A nanobody against the molybdenum cofactor biosynthesis protein MoaD

The surface this nanobody covers on MoaD, from Eubacteriales, centres on a largely hydrophobic patch of exposed strands. It extends over neighbouring loops and the edges of helices to the C-terminal tail, which ends in two glycines and a methionine. All the structures here are computed, so read every effect on binding as a prediction rather than a measurement.

Target sequence: MQVTVKLFGDLREGRFEEKTSELKENSRVIDVIKKHNLPLEEVAICMVNSEQAEFGRILQNQDTVAFSPPVGGM

Starting nanobody: EVQLVESGGGVVQPGGSLRLSCAASGFTISSFYMSWVRQAPGKGPEWVSSITAFEGKRLYADSVKGRFTISRDNSKNTLYLQMNSLRPEDTALYYCARDGFIISGDGLYRYFDHSSQGTLVTVSS

Predicted structure:
Amino acid sequence: MQVTVKLFGDLREGRFEEKTSELKENSRVIDVIKKHNLPLEEVAICMVNSEQAEFGRILQNQDTVAFSPPVGGM
Amino acid sequence: EVQLVESGGGVVQPGGSLRLSCAASGFTISSFYMSWVRQAPGKGPEWVSSITAFEGKRLYADSVKGRFTISRDNSKNTLYLQMNSLRPEDTALYYCARDGFIISGDGLYRYFDHSSQGTLVTVSS
Repeated sequence: MQVTVKLFGDLREGRFEEKTSELKENSRVIDVIKKHNLPLEEVAICMVNSEQAEFGRILQNQDTVAFSPPVGGM
Repeated sequence: EVQLVESGGGVVQPGGSLRLSCAASGFTISSFYMSWVRQAPGKGPEWVSSITAFEGKRLYADSVKGRFTISRDNSKNTLYLQMNSLRPEDTALYYCARDGFIISGDGLYRYFDHSSQGTLVTVSS
């Protein structure tokens, strides 16, 4: 199955801004984090199709998954 | 209907403590990034603290680190702010907010999609 992966903030450094990733069926958000070597401690925001999502969420084909470090301040 | 109802404000002396509560209804509090925001008289809003969705990572403004603690009780669907070692500059209207995020173009944008009315905290001798 395929998902679109979007990275924000410093997660982009040395990686990418947006990429199509091939995954096994029933892959979870955490599997995408591992595949792209994202530092777990820096992943504070996880979105799947505009919804905030947990790391255990099972992905569907054509999902958009986005990761961001903390967004603090005003 | 999403609602946020805060309580616990009041008048306290410098060095004192208060605990603010924010009861949520119409949504599960642990499924959302949640924030405390304050607004002092004549100033714009100032972010105070957040707790992340699901994992519950706690974030603080530098001005409150070591003095304030954010927490949530998922069984009561309630957000808390424990405020210790209060100072006159902590005087403000405090409100809780539910954070939303929009992905637009190549940016991720934070906004408060719901906010409570606010509770006044006055730190004065």

Numbering is sequential along each chain and follows no antibody scheme. At the start, binder Tyr33, Phe101, Ile103 and Leu108 cover the strand patch of target Phe8, Ile45 and Met47. Binder Val37, Trp47 and Phe112 gather around target Met74, while binder Arg110 hydrogen-bonds to the tail's backbone. Each round edits the best binder so far, called the reference, and is judged against it.

Round 1. The edits L59W and I103Y lower the predicted affinity. Binder Trp59 rests on target Pro70 as the leucine did, and binder Tyr103 keeps target Phe8 while reaching Ala66. Binder Lys57, however, loses its hydrogen bond to the backbone of target Val43. The larger rings may disturb the fit, though their effects cannot be separated here. The starting design remains the reference.

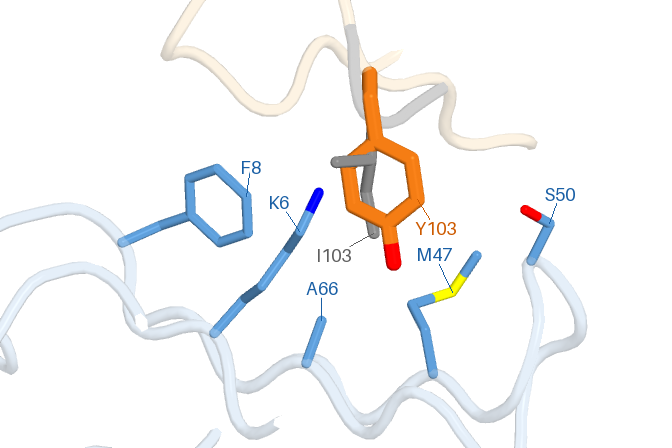
I103Y near target Phe8, Met47 and Ala66, with the old side chain gray, the new one orange and target residues blue. Throughout, dashed lines are the polar contacts of just the one model drawn; only those that persist from model to model count as bonds in the text.

Round 2. Carrying K57Y and I103R, the modelled complex appears far less stable than the reference. No reliable pose emerges, so only the old contacts can guide us. Binder Lys57 was bonded to the backbone of target Leu40 and Val43, and binder Ile103 lay against target Phe8. Losing the lysine's amino group or bringing a charge to the hydrophobic patch could each be costly. Both edits are dropped.

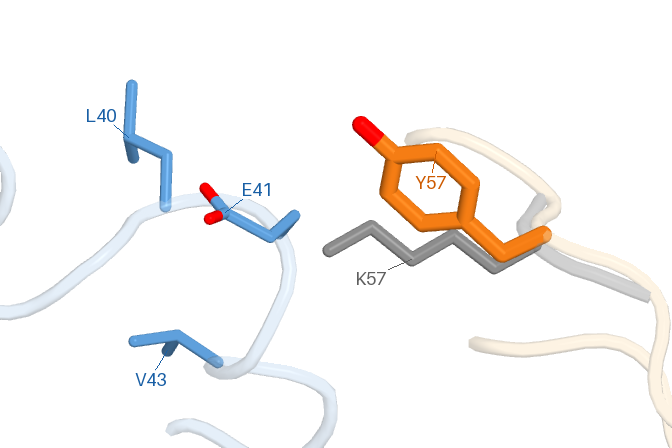
K57Y laid onto the earlier design's pose, beside target Leu40, Glu41 and Val43.

Round 3. Swapping in E55W and L59M is predicted to leave a weaker binder. Binder Trp55 gives up target Phe55 to lie against Leu40 and bond to its backbone. Binder Met59 loses the packing on target Pro70 and only grazes Val71 and Gly72. The backbone hydrogen bond between binder Tyr33 and target Gln52 also goes. The new contacts apparently fail to repay these losses, and the reference stands.

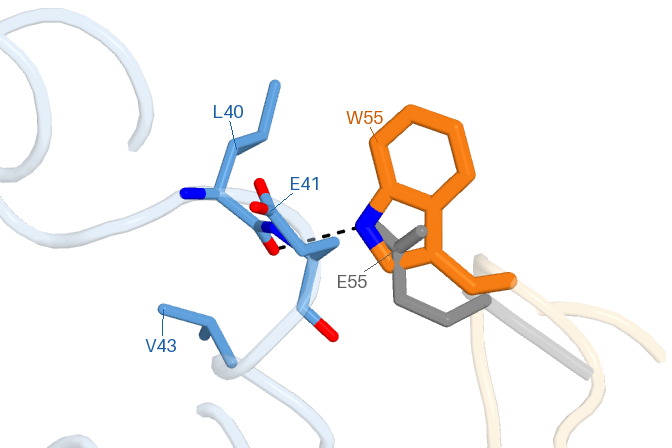
E55W near target Leu40, Glu41 and Val43, with the old binder laid onto the new pose.

Round 4. With D99Y, the binder is expected to bind much less tightly. Binder Asp99 made a backbone hydrogen bond with target Gln52, and the tyrosine variant cannot be placed with confidence. This edit comes alone, so the loss belongs to it. My inference is that a bulky ring does not fit where the short aspartate sits. Asp99 stays.

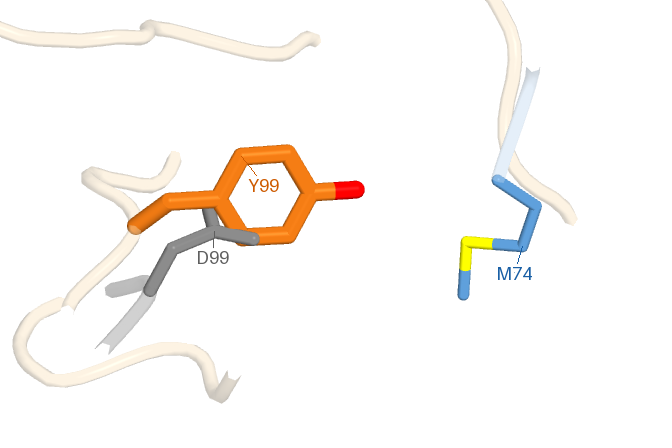
D99Y shown with target Met74.

Round 5. For F54Y with F101V, predicted affinity falls sharply, and the model gives no trustworthy arrangement of the complex. In the reference, binder Phe54 lies on target Ala53 and Glu54, while binder Phe101 spans target Ile45, Met47 and Gln52. A valine would cover much less of that surface, which makes it the likelier cause on chemical grounds, though the pair does not prove it. The variant is set aside.

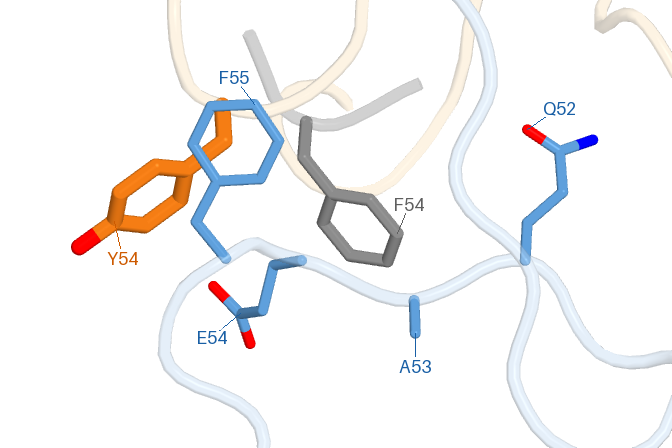
F54Y beside target Gln52, Ala53, Glu54 and Phe55.

Round 6. Carrying G100H, the computed complex looks about as stable as the reference. Binder Gly100 only brushed target Gln52, and the histidine makes similarly faint contact with target Ser50. Binder Leu108 slips off target Ile45 at no evident cost. There seems to be room for the ring but little for it to grip, so the glycine is retained.

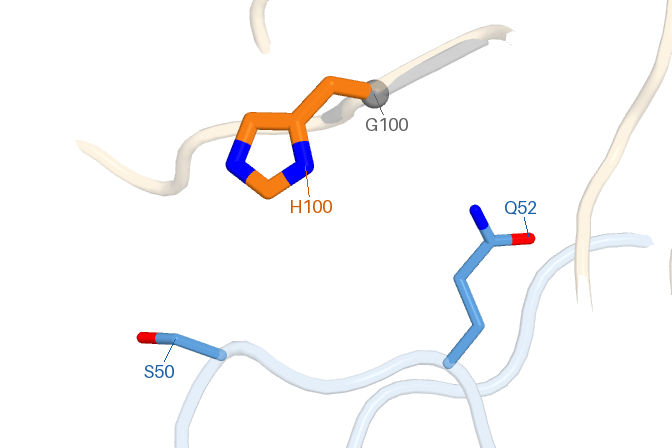
G100H near target Ser50 and Gln52.

Round 7. Swapping in F54I gives a binder predicted to be weaker. The isoleucine leaves target Ala53 and Glu54 for Phe55, which binder Glu55 no longer contacts. Binder Lys57 loses its bonds to the target backbone, although new contacts appear, including a hydrogen bond from binder Ser31 to target Glu54. A flat ring probably suits this target loop better than a branched side chain does. The edit is dropped.

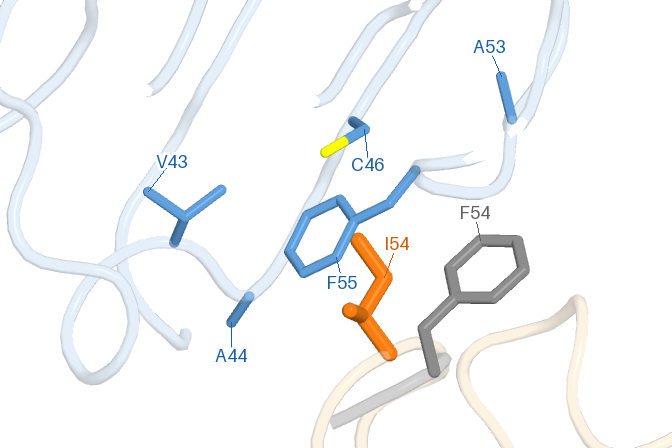
F54I near target Ala44, Ala53 and Phe55, with the old binder laid onto the new pose.

Round 8. With F54Y and D106S, the binder is expected to bind more tightly. Binder Tyr54 preserves the ring's packing on target Ala53 and Glu54. Binder Ser106 keeps the backbone hydrogen bond with target Arg12 while removing a negative charge close to target Glu17. Relief of that repulsion is a plausible explanation, but neither edit is tested alone. Elsewhere, binder Thr52 settles on target Ala44, and binder Lys57 releases target Leu40 and Val43. Both edits enter the reference, and the tolerance of Tyr54 points further toward F101V in round 5.

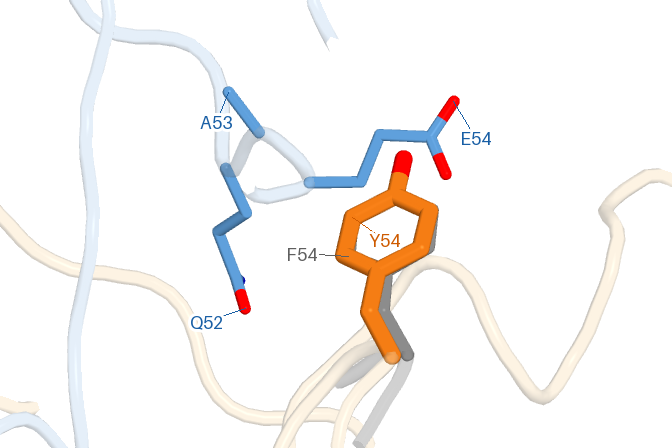
F54Y alongside target Gln52, Ala53 and Glu54.

Round 9. S31H and E55N together improve the predicted affinity. Binder His31 skims target Gln52 as the serine did, and binder Asn55 lies on target Phe55 as the glutamate did. Along the tail, binder Tyr33 gains a bond to the backbone of target Val71 as binder Arg110 loses one, and binder Trp47 picks up target Gly72. These exchanges do not clearly explain the gain. Both edits are carried forward.

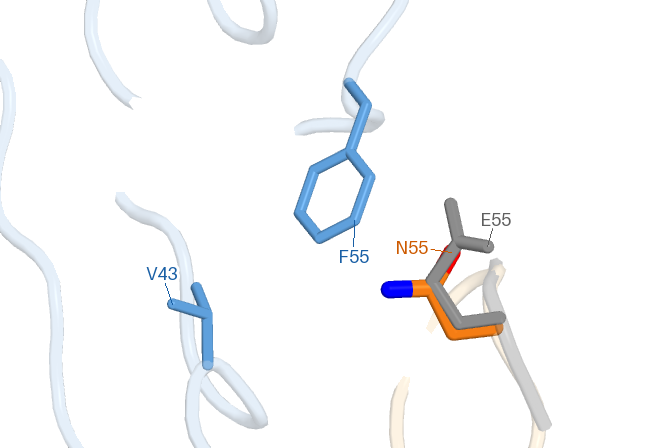
E55N beside target Val43 and Phe55.

Round 10. Carrying I103W, the modelled complex appears less stable than the reference. Where binder Ile103 touched target Phe8, the tryptophan spreads over target Lys6, Phe8, Met47, Thr64 and Ala66, while binder Leu108 loses target Ile45. The wider footprint alone would suggest a gain. Since the tyrosine and arginine variants also fared worse, albeit with partner edits, I suspect that large side chains fit poorly here. Ile103 stays.

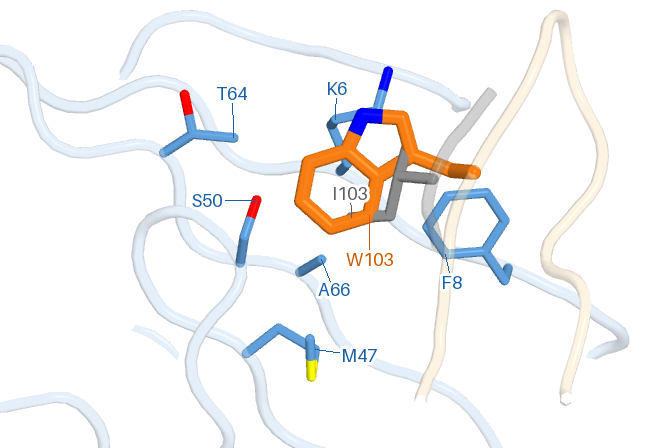
I103W among target Lys6, Phe8, Met47, Thr64 and Ala66.

Round 11. Swapping in Y33P and D99E is predicted to leave a far weaker binder. Binder Pro33 touches target Gln52 but loses the backbone hydrogen bond to it, along with the tyrosine's contacts to target Ile45 and Val71. Binder Glu99 finds no lasting partner, and binder Phe101 also leaves target Gln52. Proline has no backbone amide hydrogen to donate, and glutamate is longer than aspartate, so either could upset this site. Neither is kept.

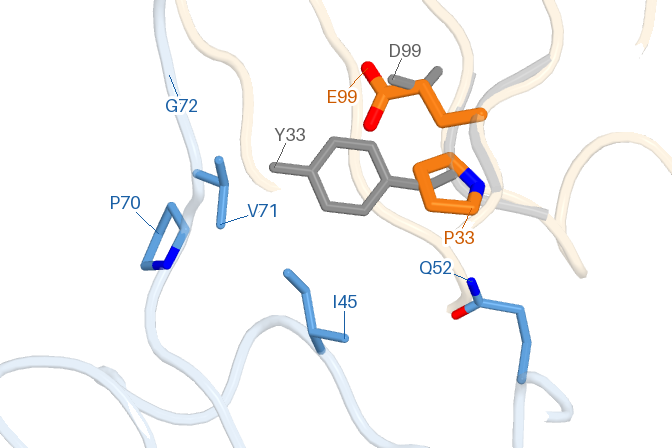
Y33P and D99E with target Ile45, Gln52 and Val71.

Round 12. With Y33G, the binder is expected to bind more tightly. Binder Gly33 keeps the backbone bond with target Gln52, though the tyrosine's contacts with target Ile45 and Val71 are gone. Binder Asn55 now hydrogen-bonds to the backbone of target Val43 and Ala44, and binder Pro45 joins the packing around target Met74. Removing the ring seems to let the rest of the interface seat better. This becomes the reference.

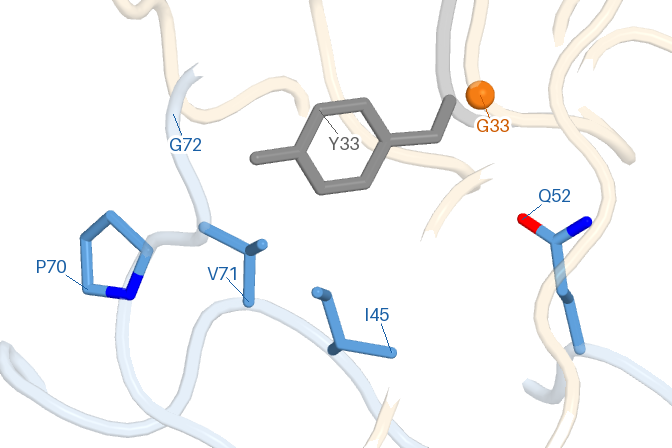
Y33G near target Ile45, Gln52, Pro70 and Val71.

Round 13. For G33N with N55V, predicted affinity is severely compromised. Binder Asn33 retains the backbone bond with target Gln52. Binder Val55 leans on target Phe55, but its nonpolar side chain cannot replace the bonds to target Val43 and Ala44. Binder Val37 and Pro45 also lose target Met74. Added bulk at one site and lost polarity at the other may both unseat the binder, and the pair is dropped.

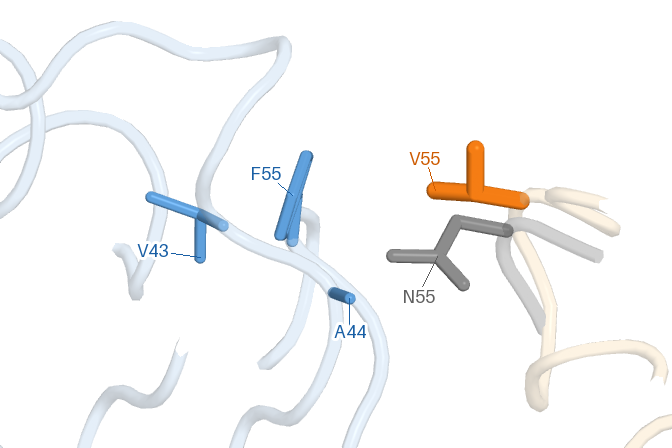
N55V beside target Val43, Ala44 and Phe55.

Round 14. Carrying L59H, the complex is computed to be about as stable as the reference. Binder Leu59 lay against target Pro70 and Val71, whereas the histidine keeps only Pro70. An imidazole ring can rest on a proline, which may be enough at this position. With nothing gained, the leucine remains.

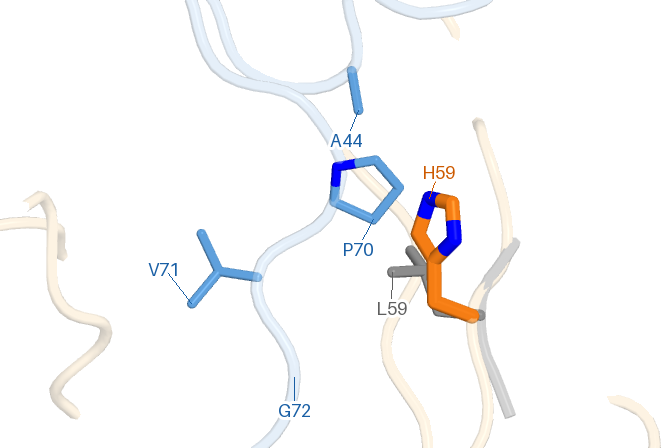
L59H near target Pro70, Val71 and Gly72.

Round 15. Swapping in R110H weakens the predicted binding. In the reference, binder Arg110 hydrogen-bonds to the backbone of target Val71 and Gly73. The histidine keeps the Val71 bond and adds packing on target Val71 and Met74, but loses the Gly73 bond. Binder Trp47 also leaves target Gly72, and binder Asn55 loses its bond to target Ala44. Arginine's reach and multiple donors may suit the tail's exposed backbone better, and it stays.

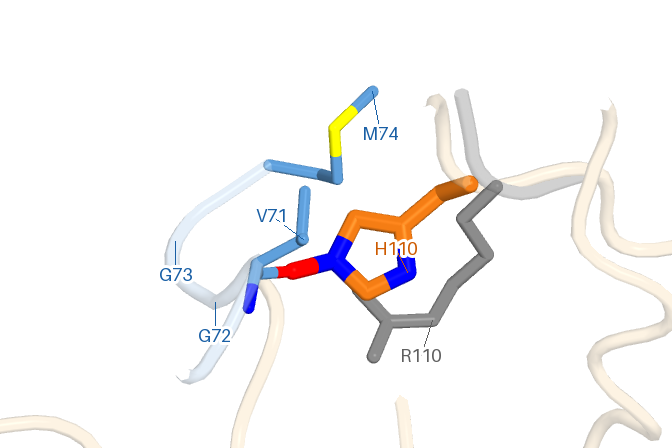
R110H along target Val71, Gly72, Gly73 and Met74.

Round 16. With G100Y and R110N, the binder is expected to bind far less tightly. The pose is too uncertain to read new contacts from it. Asparagine may be too short to reproduce binder Arg110's bonds to target Val71 and Gly73. A tyrosine in place of binder Gly100 could also crowd target Gln52, although histidine was tolerated there. The reference is unchanged.

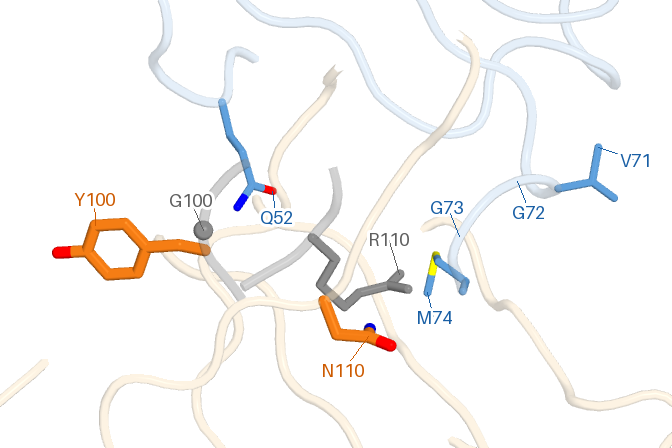
R110N and G100Y with target Gln52 and the tail from Val71 to Met74.

Round 17. G33A and G107L leave the predicted affinity essentially unaltered. Binder Ala33 holds the backbone bond with target Gln52, and binder Leu107 is only in glancing contact with target Phe8, as the glycine was. A methyl group apparently fits at the first site, while the leucine finds little to do at the second. Neither edit is adopted.

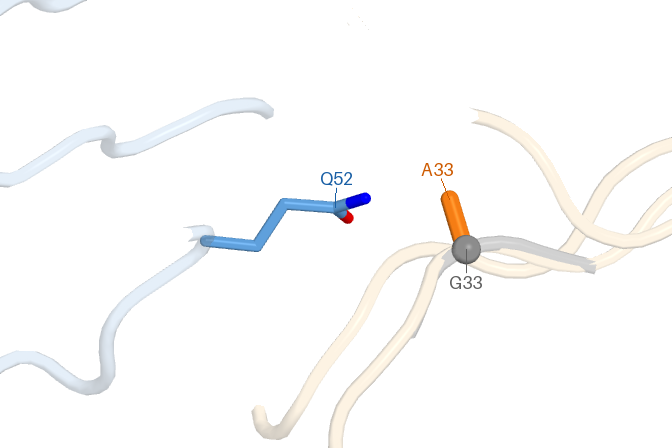
G33A beside target Gln52.

Round 18. Carrying N55R and R110H, the modelled complex appears less stable than the reference. Binder Arg55 bonds to the backbone of target Leu40 and Val43 and rests on Phe55, giving up the Ala44 bond. Binder His110 this time keeps the bonds to target Val71 and Gly73, and packs against Val71 and Met74. The contacts do not readily explain the loss, and they caution against blaming round 15 on the Gly73 bond alone. R110H was unfavorable by itself, so the share of N55R is unclear. Both are dropped.

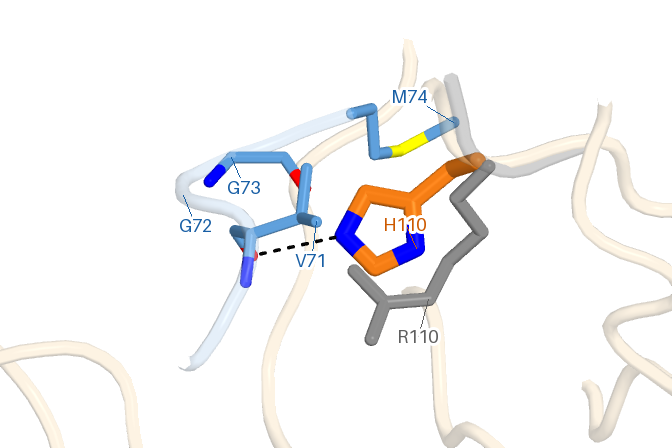
R110H shown with target Val71, Gly72, Gly73 and Met74.

The best design is the one from round 12, carrying S31H, Y33G, F54Y, E55N and D106S. It is predicted to bind far better than the starting nanobody, and its interface is modelled with confidence.

Final nanobody: EVQLVESGGGVVQPGGSLRLSCAASGFTISHFGMSWVRQAPGKGPEWVSSITAYNGKRLYADSVKGRFTISRDNSKNTLYLQMNSLRPEDTALYYCARDGFIISGSGLYRYFDHSSQGTLVTVSS

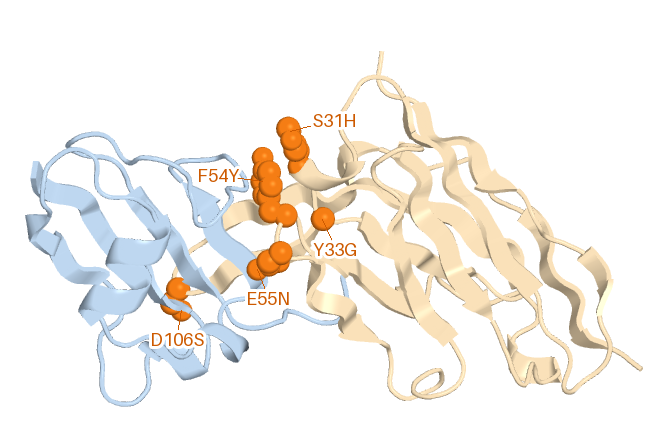
The whole final complex, with the target pale blue, the binder pale orange and the side chains that differ from the start as orange spheres.

On the strand patch, the predictions favor hydrophobic cover of the right size: binder Phe101 over target Ile45 and Met47, and binder Ile103 and Leu108 on target Phe8. At the tail, they favor binder Val37, Pro45, Trp47 and Phe112 around target Met74, though none of these was edited, and binder Arg110 along the backbone. Either leucine or histidine at binder position 59 serves against target Pro70.

Around target Gln52, the favored arrangement preserves the backbone hydrogen bonds, with glycine or alanine at binder position 33 and aspartate at 99. The best design also has an aromatic ring at binder position 54, a short polar Asn55 for the backbone of target Val43 and Ala44, and an uncharged residue at binder position 106 near target Glu17. Those last two preferences rest on paired edits.

In the binder, the predictions argue most directly against bulk at 99 or 103, losing the ring at 54 and shortening Arg110. Paired edits also cast doubt on proline or asparagine at 33 and valine at 55 or 101. On this surface, the models favor side chains that let the binder seat well over those that merely touch more of the target.